# Fitting an antibody to a nucleotidyltransferase

How can an antibody cover exposed hydrophobic side chains while satisfying the charges beside them? That is the problem posed by this largely helical site on a nucleotidyltransferase from Phaeodactylibacter xiamenensis.

Target sequence: MQLKQQHIDIIQRYFSQQPVKRAYLFGSYAKAEADANSDVDILVDLEYKEGIGLLFIEMQLALEDLLKKKVDLVSTKALSKHIAPLIEKDKRLIYEK

Starting antibody Fv: VH: EVQLVESGGGLVQPGKSLKLSCEASGFLFEYKSMHWVRQAPGRGLESVAYINPDGSNKKYADAVKGRFTVSRDNAKNLLFLQMNILKSEDTAMYYCARDIMMLDYWGQGTMVTVSS VL: DIQMTQSPSSLPASLGDRVTINCQASQDIGEYLNWYQQKPGKAPKLLIYYANILQDGVPSRFSGSGSGRDSSFTISSLESEDIGSYYCQQSYDELYTFGPGTKLEIK

All structures and binding outcomes here are computer predictions, not measurements. Numbering is sequential along each chain and follows no antibody scheme. Each mutant is built on and compared with the template, the best design so far.

## Around target L66 and L55

Light-chain Y49 rests on target L66 and hydrogen-bonds to the backbone of D65 and L66, while light-chain Y92 grazes target R13. Does light-chain Y49T/Y92F make a better binder? No, predicted binding is about the same, and the template stays. The short threonine has no stable contact, but heavy-chain M102 now packs against target L66, which may compensate.

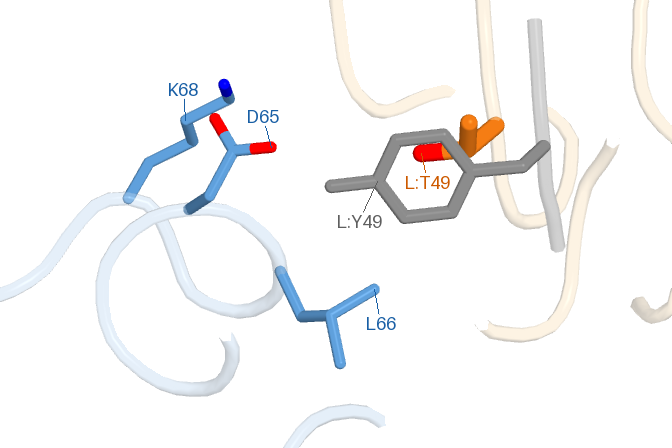
Light-chain Y49T beside target D65, L66 and K68, with the old side chain gray, the new one orange and target residues blue. Throughout, dashed lines are the polar contacts of just the one model drawn; only those that persist from model to model count as bonds in the text.

Heavy-chain Y31 lies against target P19 and L55, and heavy-chain K32 forms a salt bridge with target E58. Suppose heavy-chain Y31I/K32F is introduced: what happens? Probably little change in modelled binding, so neither mutation is kept. The isoleucine touches target L55 and E58 and makes a backbone hydrogen bond to Q18. The salt bridge disappears, perhaps offset by heavy-chain I100 settling against target Y14, A62 and L66.

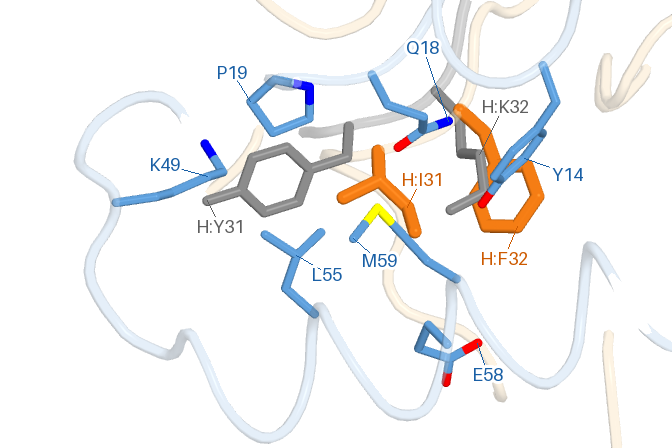
Heavy-chain Y31I/K32F with target Q18, P19, L55 and E58.

Heavy-chain M101 packs against target I10 and R13, and light-chain I53 against target Q6. Is the binder improved by heavy-chain M101E with light-chain I53R? It appears not: predicted binding is far worse, and the template stands. No reliable binding geometry emerges. A carboxylate against hydrophobic target I10 could be costly, though the arginine may also contribute.

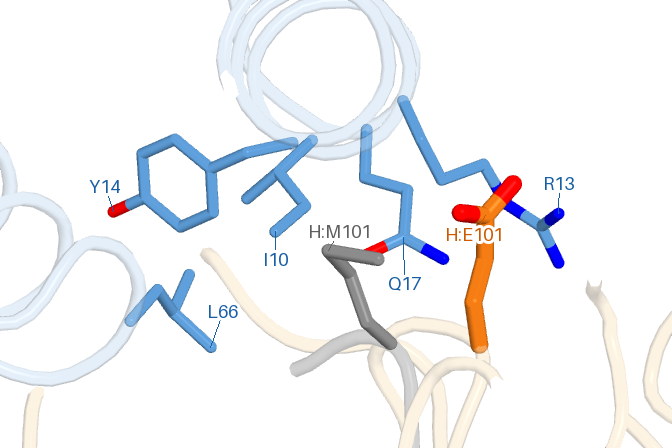
Heavy-chain M101E, overlaid on the template's pose, with target I10, R13, Y14 and L66.

## Around target Q6 and R13

Heavy-chain Y31 contacts target P19 and L55, and light-chain I53 contacts target Q6. Does heavy-chain Y31I with light-chain I53Y improve or worsen binding? It greatly worsens predicted binding, leaving the antibody's placement uncertain, and is discarded. Since heavy-chain Y31I is tolerated in another pairing, suspicion falls on the bulky new tyrosine.

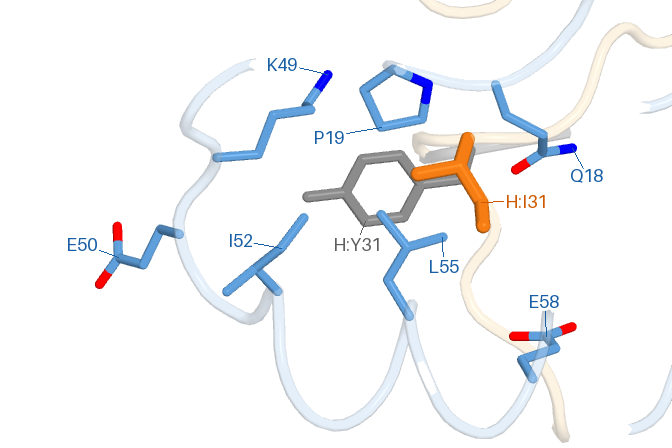
Heavy-chain Y31I with target P19, L55 and E58.

Light-chain I53 leans on target Q6, while light-chain Y92 only brushes target R13. Could you say whether light-chain I53Q/Y92M is favourable? It is predicted to be neutral, and the template is unchanged. The glutamine hydrogen-bonds to target Q6 and touches I10, and the methionine makes a backbone hydrogen bond to target R13. Heavy-chain packing also rearranges, so gains and losses may cancel.

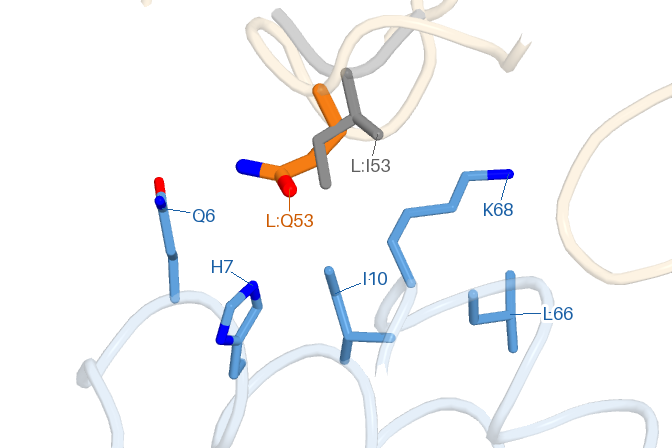
Light-chain I53Q with target Q6, H7 and I10.

Light-chain Y32 packs against target R13, and light-chain Y96 hydrogen-bonds to it. Light-chain Y49 holds target D65 and L66, and light-chain L54 skims target K68. Does light-chain Y32F/Y49W/L54F/Y96H make a better binder? No, a far worse one in the model, and it is dropped. With no dependable structure the cause is unclear, although disturbing the partners of target R13 and L66 together may be too much.

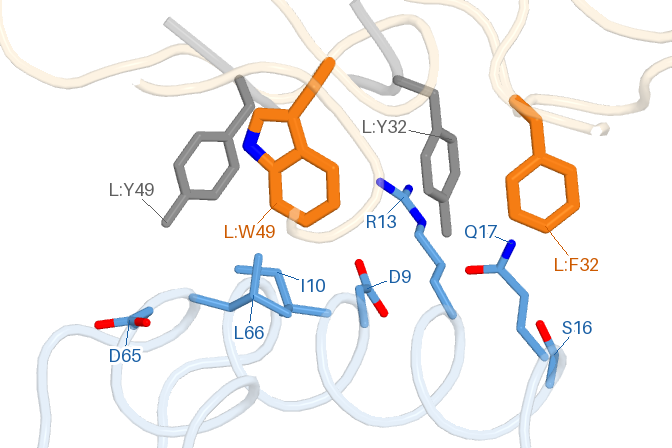
Light-chain Y32F/Y49W with target I10, R13, D65 and L66.

Heavy-chain D99 hardly reaches target Q17, and light-chain Y32 lies against target R13. Suppose heavy-chain D99P and light-chain Y32R are introduced: what happens to binding? It is expected to weaken sharply, so the template stays. The model settles on no clear complex. Arginine could repel target R13, and proline could distort the heavy-chain CDR3 loop.

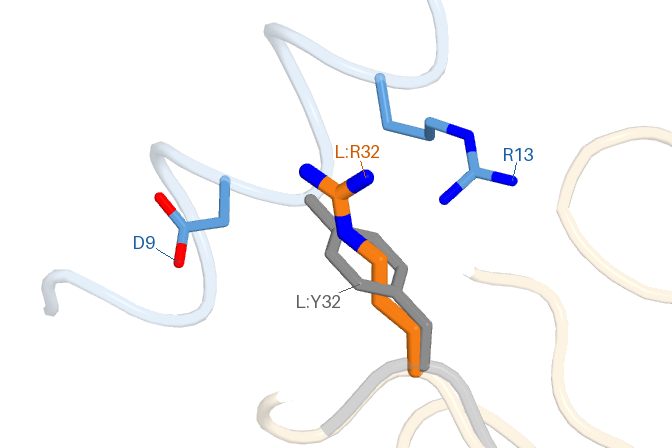
Light-chain Y32R with target D9 and R13.

## The target's leucines and neighbouring acids

Heavy-chain L28 covers target L54, L55 and E58, while light-chain Y49 bonds to the target backbone at D65 and L66. Is the binder improved by heavy-chain L28Y with light-chain Y49D? It appears not: computed binding falls steeply, no trustworthy pose remains, and both are discarded. Aspartate may repel target D65, and tyrosine may crowd the leucines.

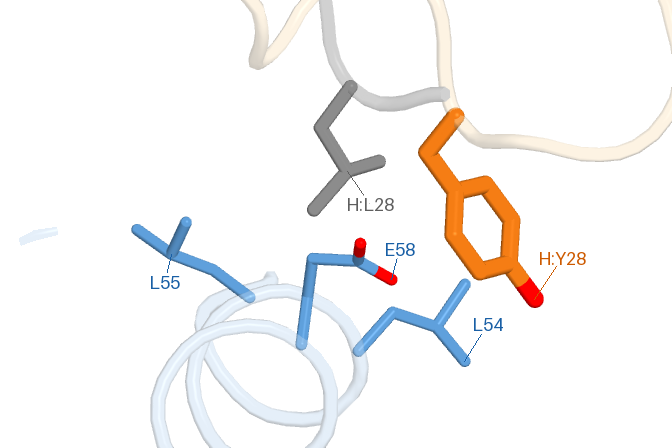
Heavy-chain L28Y with target L54, L55 and E58.

Heavy-chain Y31 touches target P19 and L55. Light-chain Y50 covers target Q6, D9 and I10, hydrogen-bonding to D9. Heavy-chain D99 and light-chain L54 graze target Q17 and K68, respectively. Does heavy-chain Y31M/D99E with light-chain Y50T/L54F improve or worsen binding? Neither: the prediction is neutral, and nothing carries forward. Methionine retains target L55, while threonine retains target Q6 and I10 but loses D9. New packing of heavy-chain I100 and M102 against target L66 may make up the difference.

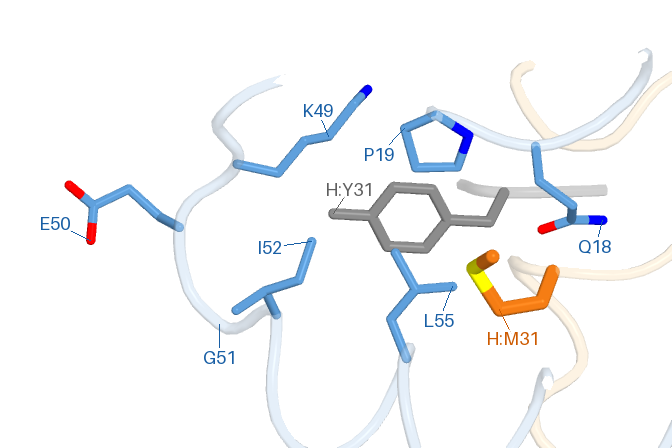
Heavy-chain Y31M with target P19, K49 and L55.

Heavy-chain Y31 sits on target P19 and L55. Heavy-chain M102, light-chain Q55 and light-chain Y92 only brush target L66, K68 and R13, respectively. Could you say whether heavy-chain Y31F/M102R with light-chain Q55A/Y92R is favourable? Yes, predicted binding improves, and this mutant becomes the template.

Heavy-chain F31 packs against target L54, L55 and E58. Heavy-chain R102 forms a salt bridge with target D65 and lies against L66, plausibly suiting this spot because it has a charged tip on a hydrocarbon stem. Light-chain R92 makes a backbone hydrogen bond to target R13, heavy-chain I100 reaches target Y14, and light-chain A55 has no stable contact. No single mutation can take the credit.

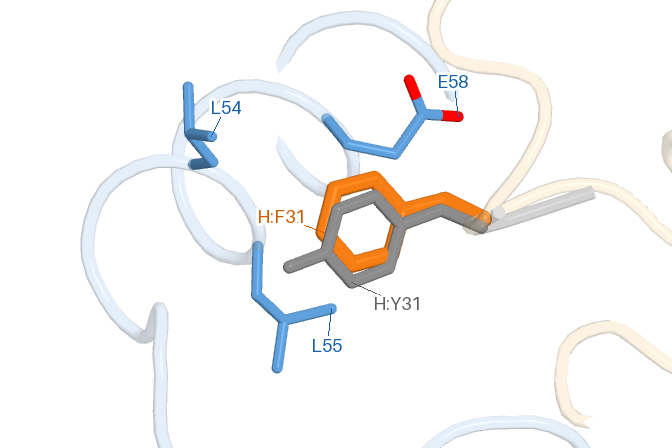
Heavy-chain Y31F with target L54, L55 and E58, the earlier binder overlaid on the mutant's pose.

Heavy-chain F31 now covers target L54, L55 and E58. Light-chain Y32 contacts target R13, light-chain Y49 engages target D65, L66 and K68, and light-chain N52 hydrogen-bonds to target Q6. Does heavy-chain F31D with light-chain Y32E/Y49V/N52T make a better binder? No, it is predicted to be much worse, with no credible pose, and is dropped. Removing these aromatic rings probably sacrifices packing, and aspartate is a poor partner for leucines.

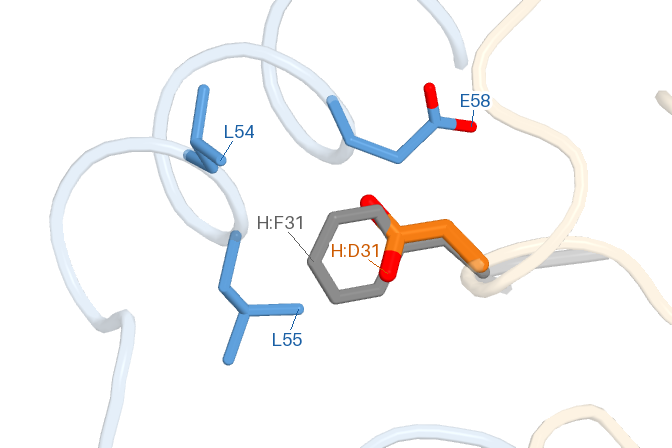
Heavy-chain F31D, overlaid on the template's pose, with target L54, L55 and E58.

## Around light-chain Y49 and Y50

Light-chain Y49 engages target D65, L66 and K68, while light-chain Y50 covers target Q6 and I10 and hydrogen-bonds to D9. Suppose light-chain Y49L/Y50V is introduced: what happens? Modelled binding weakens, so the tyrosines stay. Leucine scarcely reaches target L66, and valine keeps only target I10. Heavy-chain R102 also leaves target L66, and light-chain I53 leaves target Q6, suggesting that the rings together support neighbouring contacts.

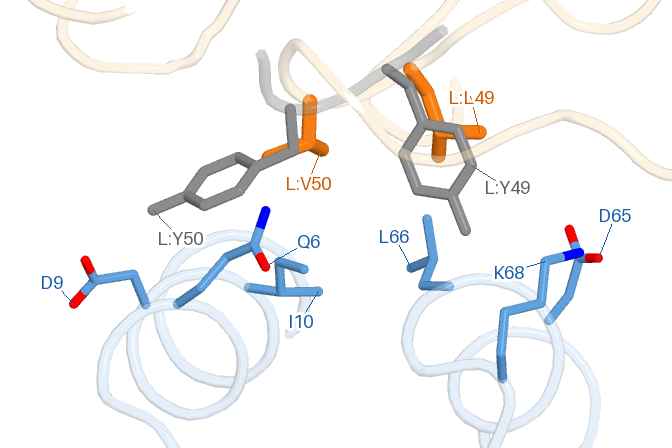
Light-chain Y49L/Y50V with target Q6, D9, I10, D65, L66 and K68.

In this template heavy-chain L28 only skims target L54 and E58, while light-chain Y49 holds target D65, L66 and K68. Is the binder improved by heavy-chain L28F with light-chain Y49R? It appears not: predicted binding worsens greatly, and neither is kept. No reliable structure shows why, but arginine may repel target K68, or phenylalanine may be too bulky.

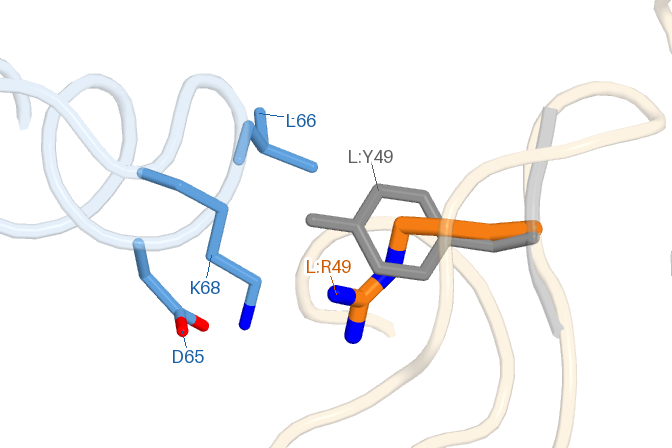
Light-chain Y49R, overlaid on the template's pose, with target D65, L66 and K68.

Heavy-chain K32 pairs with target E58, and heavy-chain M101 nestles among target I10, R13, Y14 and L66. Light-chain Y49 also meets target L66 and its neighbours, and light-chain I53 meets target Q6. Does heavy-chain K32R/M101E with light-chain Y49E/I53Y improve or worsen binding? It severely worsens computed binding, leaves the pose unresolved, and is discarded. Heavy-chain M101E and light-chain I53Y both recur from earlier poor mutants, making them suspects, though neither is tested alone.

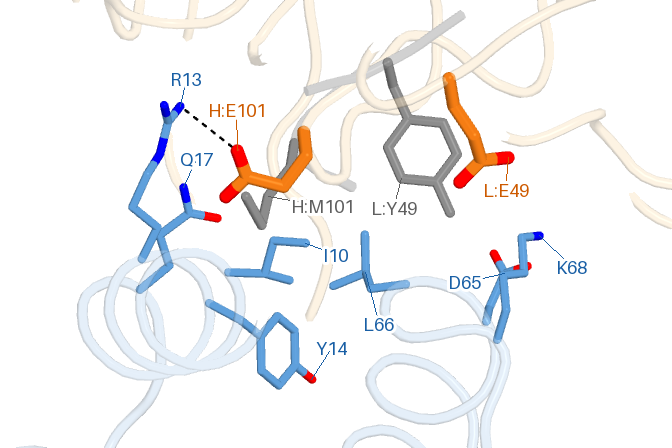
Heavy-chain M101E and light-chain Y49E with target I10, R13, Y14, D65 and L66.

Heavy-chain F31 covers target L54, L55 and E58, a patch that heavy-chain L28 grazes. Light-chain Y50 meets target Q6, D9 and I10, and light-chain R92 makes a backbone hydrogen bond to target R13. Could you say whether heavy-chain L28M/F31H with light-chain Y50L/R92Y is favourable? It is neutral in the model, and the template stays. The antibody shifts: histidine bonds to the target E50 backbone, leucine moves to target D65 and L66, and heavy-chain R102 loses its salt bridge. Light-chain Y92 takes over target Q6, D9 and I10, which may compensate.

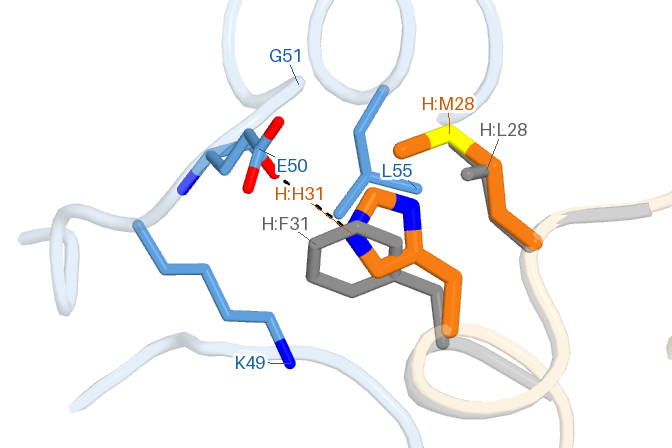
Heavy-chain L28M/F31H with target K49, E50, G51 and L55, the template overlaid on the mutant's pose.

## The heavy-chain CDR3 loop

Heavy-chain I100 packs against target Y14 and L66, and light-chain Y50 meets target Q6, D9 and I10. Does heavy-chain I100T with light-chain Y50M make a better binder? No, a worse one by prediction, so it is dropped. The pose shifts, threonine makes no lasting contact, and methionine keeps only target I10. Light-chain Y49 loses its bonds to the target backbone, though it still hydrogen-bonds to target D65. Reduced hydrophobic packing is a plausible cause.

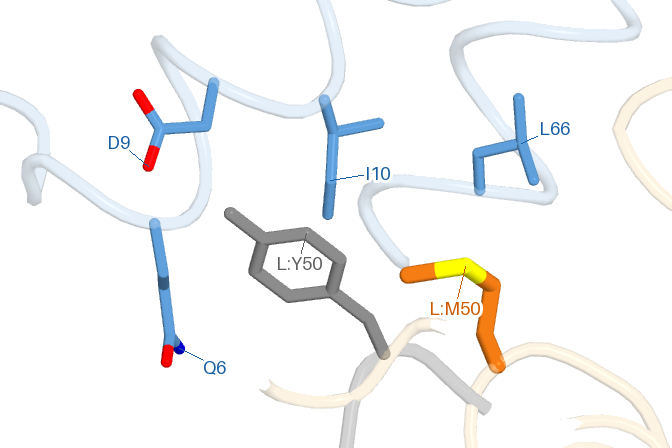
Light-chain Y50M with target Q6, D9, I10 and L66.

Heavy-chain D99 has no stable target contact in this template, and light-chain Y96 only brushes target R13. Suppose heavy-chain D99E and light-chain Y96F are introduced: what happens? Binding is predicted to improve, and this mutant becomes the template. Glutamate hydrogen-bonds to target Q17, while phenylalanine still only brushes target R13. Glutamate's extra reach may help, but it makes no such bond in the earlier neutral mutant carrying it, so context or the phenylalanine may matter too.

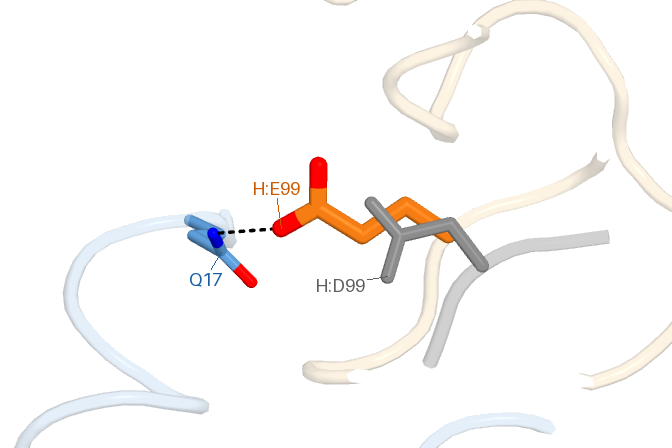
Heavy-chain D99E with target Q17.

## The whole interface

The best design overall carries heavy-chain Y31F/D99E/M102R and light-chain Q55A/Y92R/Y96F. It is predicted to bind better than the starting antibody, with moderate confidence in its modelled interface.

Final sequence: VH: EVQLVESGGGLVQPGKSLKLSCEASGFLFEFKSMHWVRQAPGRGLESVAYINPDGSNKKYADAVKGRFTVSRDNAKNLLFLQMNILKSEDTAMYYCAREIMRLDYWGQGTMVTVSS VL: DIQMTQSPSSLPASLGDRVTINCQASQDIGEYLNWYQQKPGKAPKLLIYYANILADGVPSRFSGSGSGRDSSFTISSLESEDIGSYYCQQSRDELFTFGPGTKLEIK

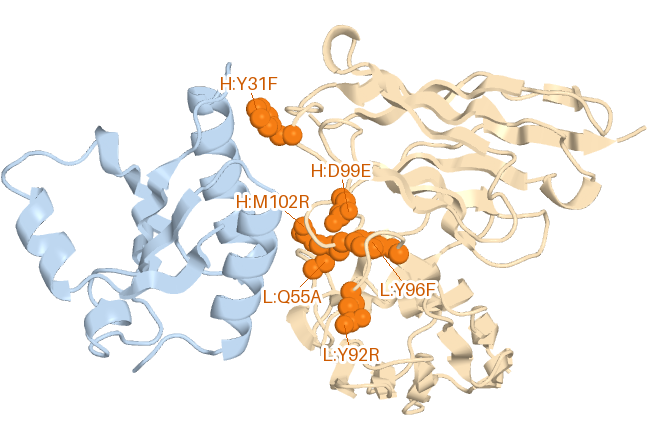
The final complex, with the target pale blue, the binder pale orange and side chains that differ from the start as orange spheres.

The predictions favour a hydrophobic centre with polar partners around it. Heavy-chain I100 and M101 supply nonpolar side chains for target I10, Y14 and L66. Beside them, heavy-chain E99 reaches target Q17, and the long, positive heavy-chain R102 pairs with target D65. Near target L55, the favoured arrangement is heavy-chain L28 and F31, with heavy-chain K32 opposite target E58, although that salt bridge appears replaceable.

In the light chain, the predictions favour Y32 against target R13, Y49 against target L66, and Y50 across target Q6, D9 and I10. Either of the last two tyrosines can give way to threonine in mutants that gain packing elsewhere. Light-chain N52 and D56 provide polar partners for target Q6 and K68.

Because the mutations come in groups, what to avoid is an inference. The predictions disfavour acids at heavy-chain 31 and 101, aromatic rings at heavy-chain 28, charges at light-chain 49, tyrosine or arginine at light-chain 53, replacing light-chain Y32, and removing light-chain Y49 and Y50 together.